The target is phospholipase D from Enterobacterales.

Target sequence: MYFLLLPSVVNAKEIEVGFSTTGTALNIILNAIYQAKRDIHVAAYSFTSKPVSLALLEAKKRGVNIKVVADKKANGNKYTAVTFLKNHQIETCLTDHYAIMHNKFMVIDTNTVQTGSFNYSASAAKRNAENVIVINNKDVANAYQQEFNRLYNECLTG

Starting binder: SIVDVIIEALKKSPKITKKERKENEKALRKYEKVYNKLLKDAEGDEDGIAELNEYQLDLLLDQQQANKTGNFKQFKFQINEDIPFLEALFQ

Co-folded model of the target and the binder:
Amino acid sequence: MYFLLLPSVVNAKEIEVGFSTTGTALNIILNAIYQAKRDIHVAAYSFTSKPVSLALLEAKKRGVNIKVVADKKANGNKYTAVTFLKNHQIETCLTDHYAIMHNKFMVIDTNTVQTGSFNYSASAAKRNAENVIVINNKDVANAYQQEFNRLYNECLTG
Amino acid sequence: SIVDVIIEALKKSPKITKKERKENEKALRKYEKVYNKLLKDAEGDEDGIAELNEYQLDLLLDQQQANKTGNFKQFKFQINEDIPFLEALFQ
């Protein structure tokens, strides 16, 4: 009988946890983006992070399809990273349909979710206490993908 | 300017080599040119100026980390990544 080793299935790789207070939160976000093969869908509050923006651009250059919906008031000036993303032809929409669209999640390849308290900003990485979780689970990813689709399609209709 | 403050701090760092200091200064002067254009573009925009100030604070924090670790090659790399990011904000 052949012994089949199923590595990542039973290990912490299904769920990864990071914290800004230990310097691990940004790294698991960036690694999730680096692992992307097909698409990345981002729902964000404030978006000013240079490393996250550069990682998304690198993913786009690999052929990954990227969409971003972000809160309009939190990104109300042109000096946020939303301008950087737009100028690199990444599909972005600024929503004002809610008092605050306060999400901070990514859906990757309809299989992985990154979520937590971490706004995509330098402060979240360097100055705040934040939590980040990355979940490799299709049912969770499908639920977040449906929420992203609602937010993004609603944003496009004005 | 914050770039002048950072350059003076690099001159006083006991862990930086002369070569590393000159390379970082060159990158910082390129950063400063782009940043100052953005600051002029943001004139009268209080929220925009506040956002630009946050990018400068981030640069200062990166310099302070480089002083602690001695990793001035990483700091140079960070400055060089910041430049095209800031350049994309003109539009």

Every structure and outcome here is a computed prediction, not a laboratory measurement.

## Design 1: A88G

Q: Is A88G, in the binder's fourth helix, likely to strengthen binding?

A: Yes, greatly, by prediction, and it becomes the current lead. Gly88 gives up alanine's contact with target Phe84 but keeps the backbone hydrogen bond to target Asn87. Binder Phe90 and Glu51 gain hydrogen bonds to target Asn87 and Asn77, respectively, while binder Leu89 leaves target Thr83. Removing the methyl may let the helix settle closer.

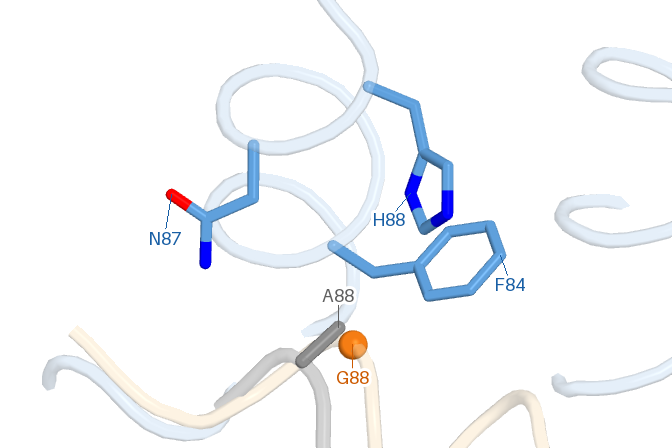
A88G with target Phe84, Asn87 and His88, showing the old side chain in gray, the new in orange and the target's residues in blue. In every panel, a dashed line is a polar contact in that particular model; the text counts only contacts that most of the models share.

## Design 2: L38V+G88D

Q: Does L38V+G88D, in helices 2 and 4, improve recognition of the target?

A: No, predicted recognition worsens sharply. Val38 still touches target Tyr79. Asp88 adds contacts with target Phe84 and His88, but binder Glu51 loses target Asn77, and binder Asp58 its salt bridge to target Lys50. Aspartate may crowd the interface, though the two substitutions cannot be separated.

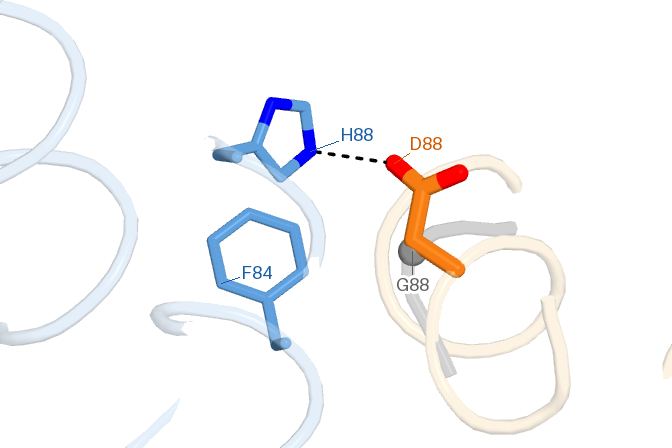
G88D with target Phe84 and His88.

## Design 3: E51Q

Q: Is binding worse or better with E51Q, in helix 3?

A: Better, as modelled, so E51Q joins the current lead. Like glutamate, Gln51 lies against target Thr48, Asn77 and Tyr79, though the hydrogen bond to Asn77 goes. A neutral amide may be easier to bury among these uncharged residues.

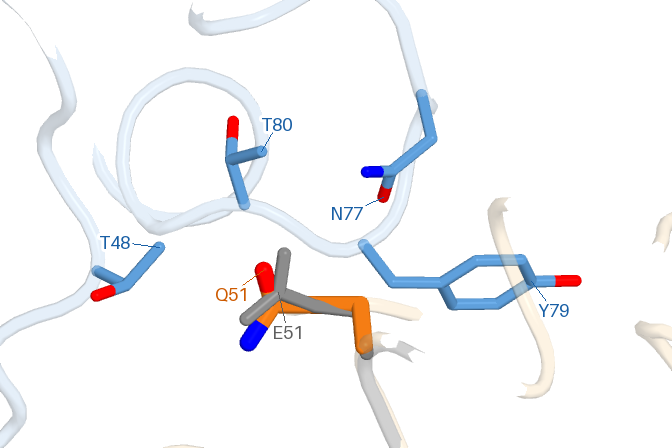
E51Q with target Thr48, Asn77 and Tyr79.

## Design 4: Y55D

Q: What impact does Y55D, in helix 3, have on binding strength?

A: Predicted strength falls steeply. Binder Tyr55 rests against target Thr48 and Lys50 and hydrogen-bonds to the backbone of target Tyr79. Asp55 offers only a salt bridge to Lys50, while binder Asp82 loses its own. Trading one bridge for another apparently cannot repay the missing ring and hydroxyl.

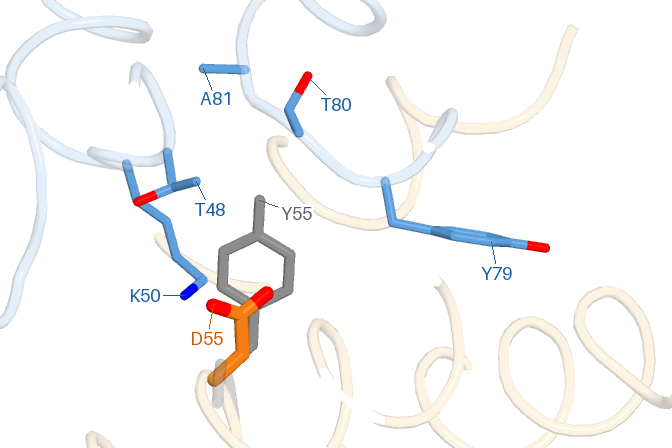
Y55D with target Thr48, Lys50 and Tyr79.

## Design 5: F85M

Q: Does F85M, in helix 4, do anything to binding at all?

A: Yes, it is expected to weaken it greatly. Binder Phe85 sits among target Lys50, Ser53, Ala81 and Phe84, and methionine reaches all but Ser53. A flexible chain probably fills this space less well than a broad, rigid ring.

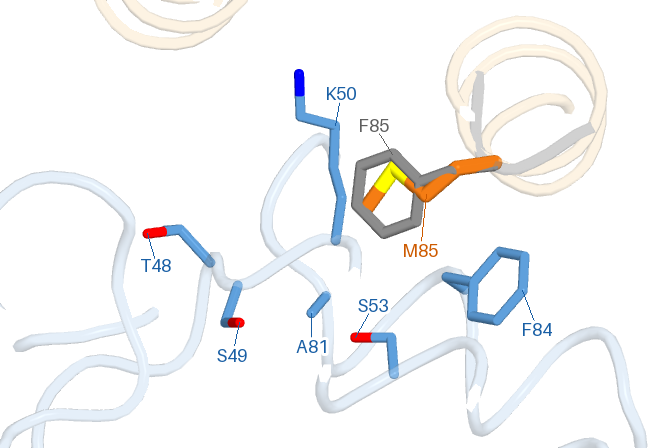
F85M with target Lys50, Ser53, Ala81 and Phe84.

## Design 6: D58Q

Q: Is D58Q, in helix 3, likely to strengthen binding?

A: No, the prediction is weaker binding. Binder Asp58 forms salt bridges with target Lys50 and Lys126, whereas Gln58 retains only the contact with target Ala122. Binder Tyr55 and Leu61 also lose touch with target Lys50 and Arg127, respectively. Negative charge seems important between the two lysines.

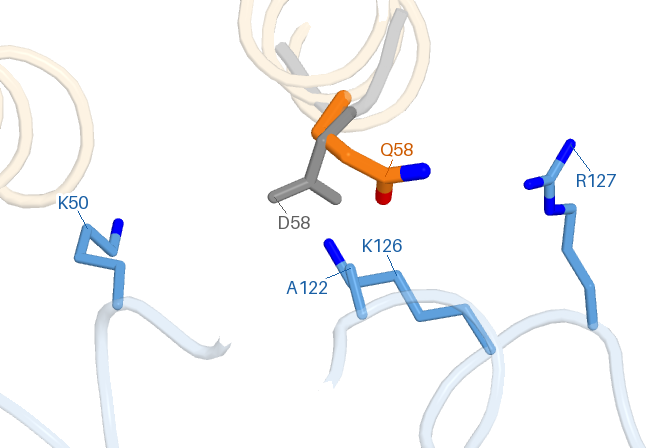
D58Q with target Lys50, Ala122, Lys126 and Arg127.

## Design 7: D45F

Q: Does D45F, in a binder loop, confer improved recognition?

A: No, computed recognition worsens. Asp45 only grazes target Tyr79, and Phe45 finds no lasting partner, while binder Gln51 loses contact with target Asn77. The contacts explain little; aspartate may simply suit the loop better.

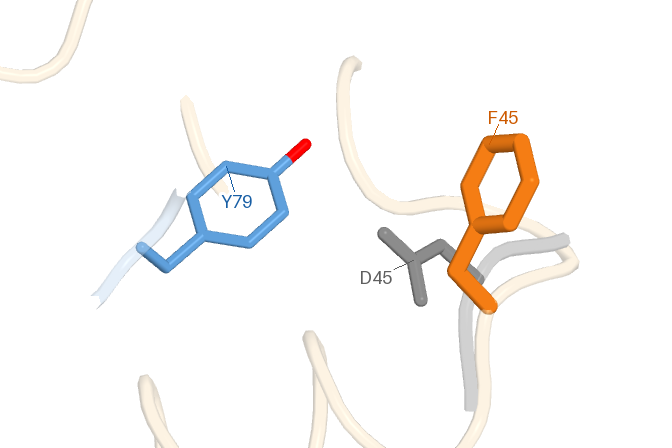
D45F with target Tyr79.

## Design 8: Y35I+E81M

Q: Is binding worse or better with Y35I+E81M, in helices 2 and 4?

A: Better, by prediction, and both enter the current lead. Neither residue at binder position 35 holds a target contact. Met81 touches target Leu54, as glutamate does, and binder Asp41 loses a backbone hydrogen bond to target Tyr79. Nonpolar methionine plausibly suits leucine better, but either substitution could be responsible.

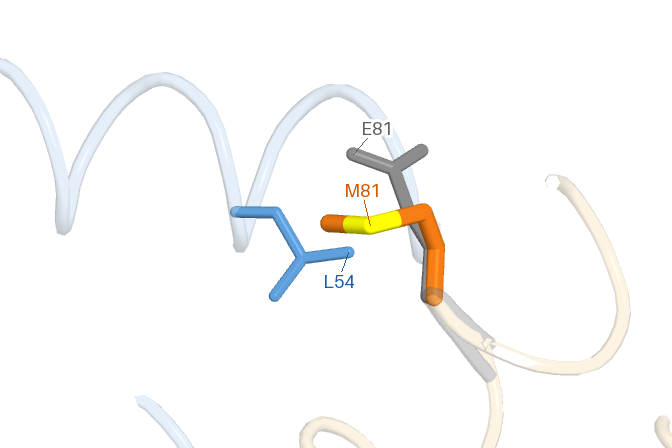
E81M with target Leu54.

## Design 9: D62N

Q: How does D62N, in helix 3, affect binding strength?

A: Predicted strength is about the same, so the current lead keeps Asp62. Its salt bridge to target Lys126 becomes a hydrogen bond with asparagine, suggesting that a polar partner is enough here.

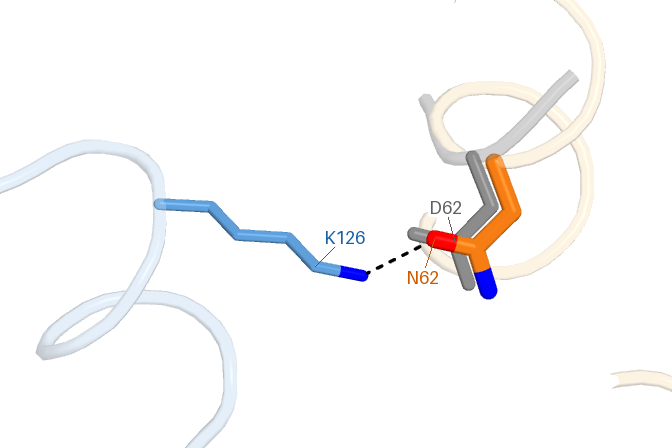
D62N with target Lys126.

## Design 10: D82Q+L89S

Q: Does D82Q+L89S, both in helix 4, do anything to binding?

A: Yes, modelled binding is much weaker. Gln82 touches target Lys50 without the salt bridge. Ser89 keeps target Phe84 and adds a backbone hydrogen bond to target Asn87, but cedes target Tyr79 and Thr83 to binder Phe90. Hydrogen bonds to Tyr79 and binder Glu54's bridge to target Arg127 also vanish. Lost charge, lost bulk or both could be responsible.

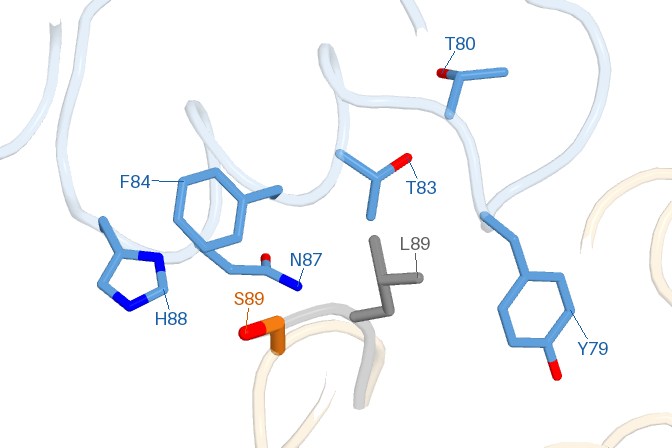
L89S with target Tyr79, Thr83, Phe84 and Asn87.

## Design 11: Y55A

Q: Is Y55A, in helix 3, likely to strengthen binding?

A: No, it is predicted to weaken it severely. Ala55 holds none of tyrosine's contacts, and the binder shifts. Its Leu38, Asp41 and Ala42 lose interactions with target Tyr79, despite new contacts elsewhere with target Tyr79, Pro51 and Leu54. Together with Y55D, this suggests that Tyr55 anchors the binder.

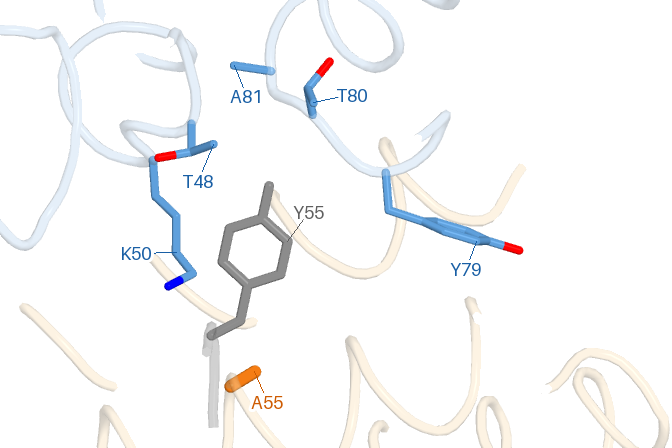
Y55A with target Thr48, Lys50 and Tyr79.

## Design 12: D41E+F90E

Q: Does D41E+F90E, in helix 2 and the binder's tail, improve recognition?

A: No; predicted recognition barely changes, and neither is kept. Glu41 still hydrogen-bonds to target Tyr79 and now leans on it, perhaps offsetting its lost bridge to target Lys78 and binder Ala42's lost bond to Tyr79. Glu90 preserves the backbone hydrogen bond to target Asn87, which needs no particular side chain.

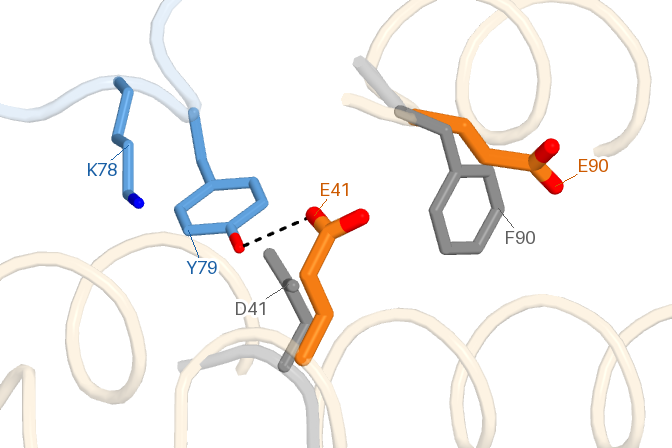
D41E+F90E with target Lys78 and Tyr79.

## Design 13: L89V

Q: Is binding worse or better with L89V, in helix 4?

A: Worse, as computed. In the current lead, Leu89 spans target Tyr79, Thr83 and Phe84. Valine misses Thr83, and binder Phe90 loses its bond to target Asn87. Reach appears to matter as well as hydrophobicity.

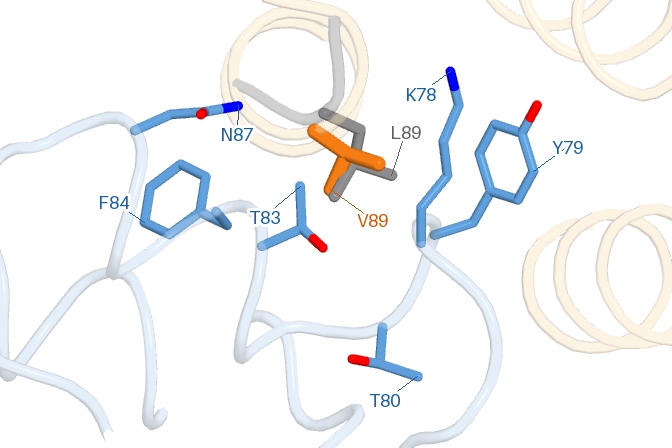
L89V with target Tyr79, Thr83, Phe84 and Asn87.

## Design 14: K76Y+P84A

Q: What impact does K76Y+P84A, both in helix 4, have on binding strength?

A: Expected strength is essentially unaffected, and the current lead stands. Binder position 76 has no stable target partner either way. Binder Pro84 merely brushes target Phe84, and Ala84 brushes that residue and target Leu54. Both positions look peripheral.

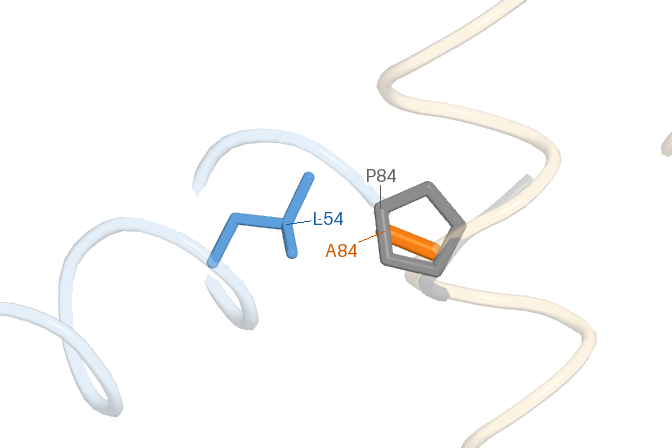
P84A with target Leu54.

## Design 15: G88H

Q: Does G88H, in helix 4, do anything to binding at all?

A: Yes, it greatly weakens predicted binding. The binder's new histidine keeps the backbone bond to target Asn87 and adds contacts with target Phe84 and His88. Yet designs with alanine, aspartate or histidine here all trail their glycine counterparts, suggesting that a side chain obstructs close approach.

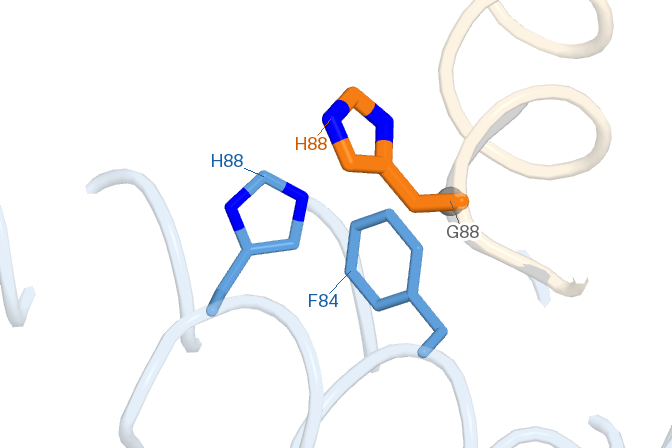
G88H with target Phe84 and His88.

## What this target wants

The best design overall is Design 8, which carries Y35I+E51Q+E81M+A88G and is predicted to bind far better than the start.

Final binder: SIVDVIIEALKKSPKITKKERKENEKALRKYEKVINKLLKDAEGDEDGIAQLNEYQLDLLLDQQQANKTGNFKQFKFQINMDIPFLEGLFQ

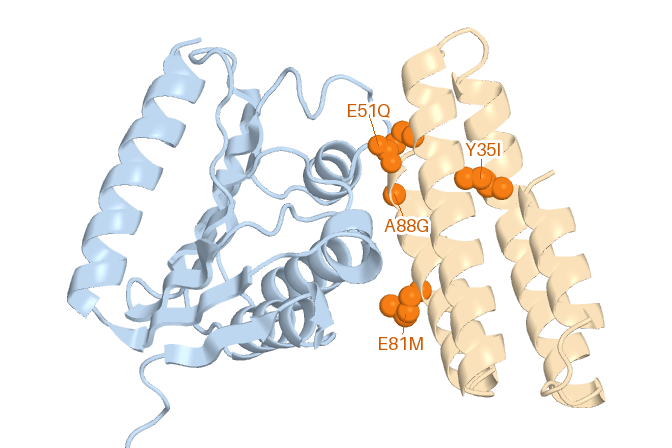
The final complex, with the target pale blue, the binder pale orange and side chains that differ from the start as orange spheres.

The predictions favor an interface carried by binder Tyr55, Phe85 and Leu89: two aromatic rings and a long aliphatic side chain covering the target around Thr48, Lys50, Tyr79 and Phe84. They also favor negative charge at binder position 58, between target Lys50 and Lys126, whereas a neutral amide suffices at 62. Binder Asp82 and Glu54 bridge to target Lys50 and Arg127, respectively, though neither is tested alone.

Elsewhere on the binder, the predictions prefer glycine at 88 and glutamine over glutamate at 51, with Ile35 and Met81 supported only as a pair. They argue against shrinking 55 or 89, removing the ring at 85, neutralizing 58, placing phenylalanine at 45, or adding a side chain at 88, even one that makes new contacts.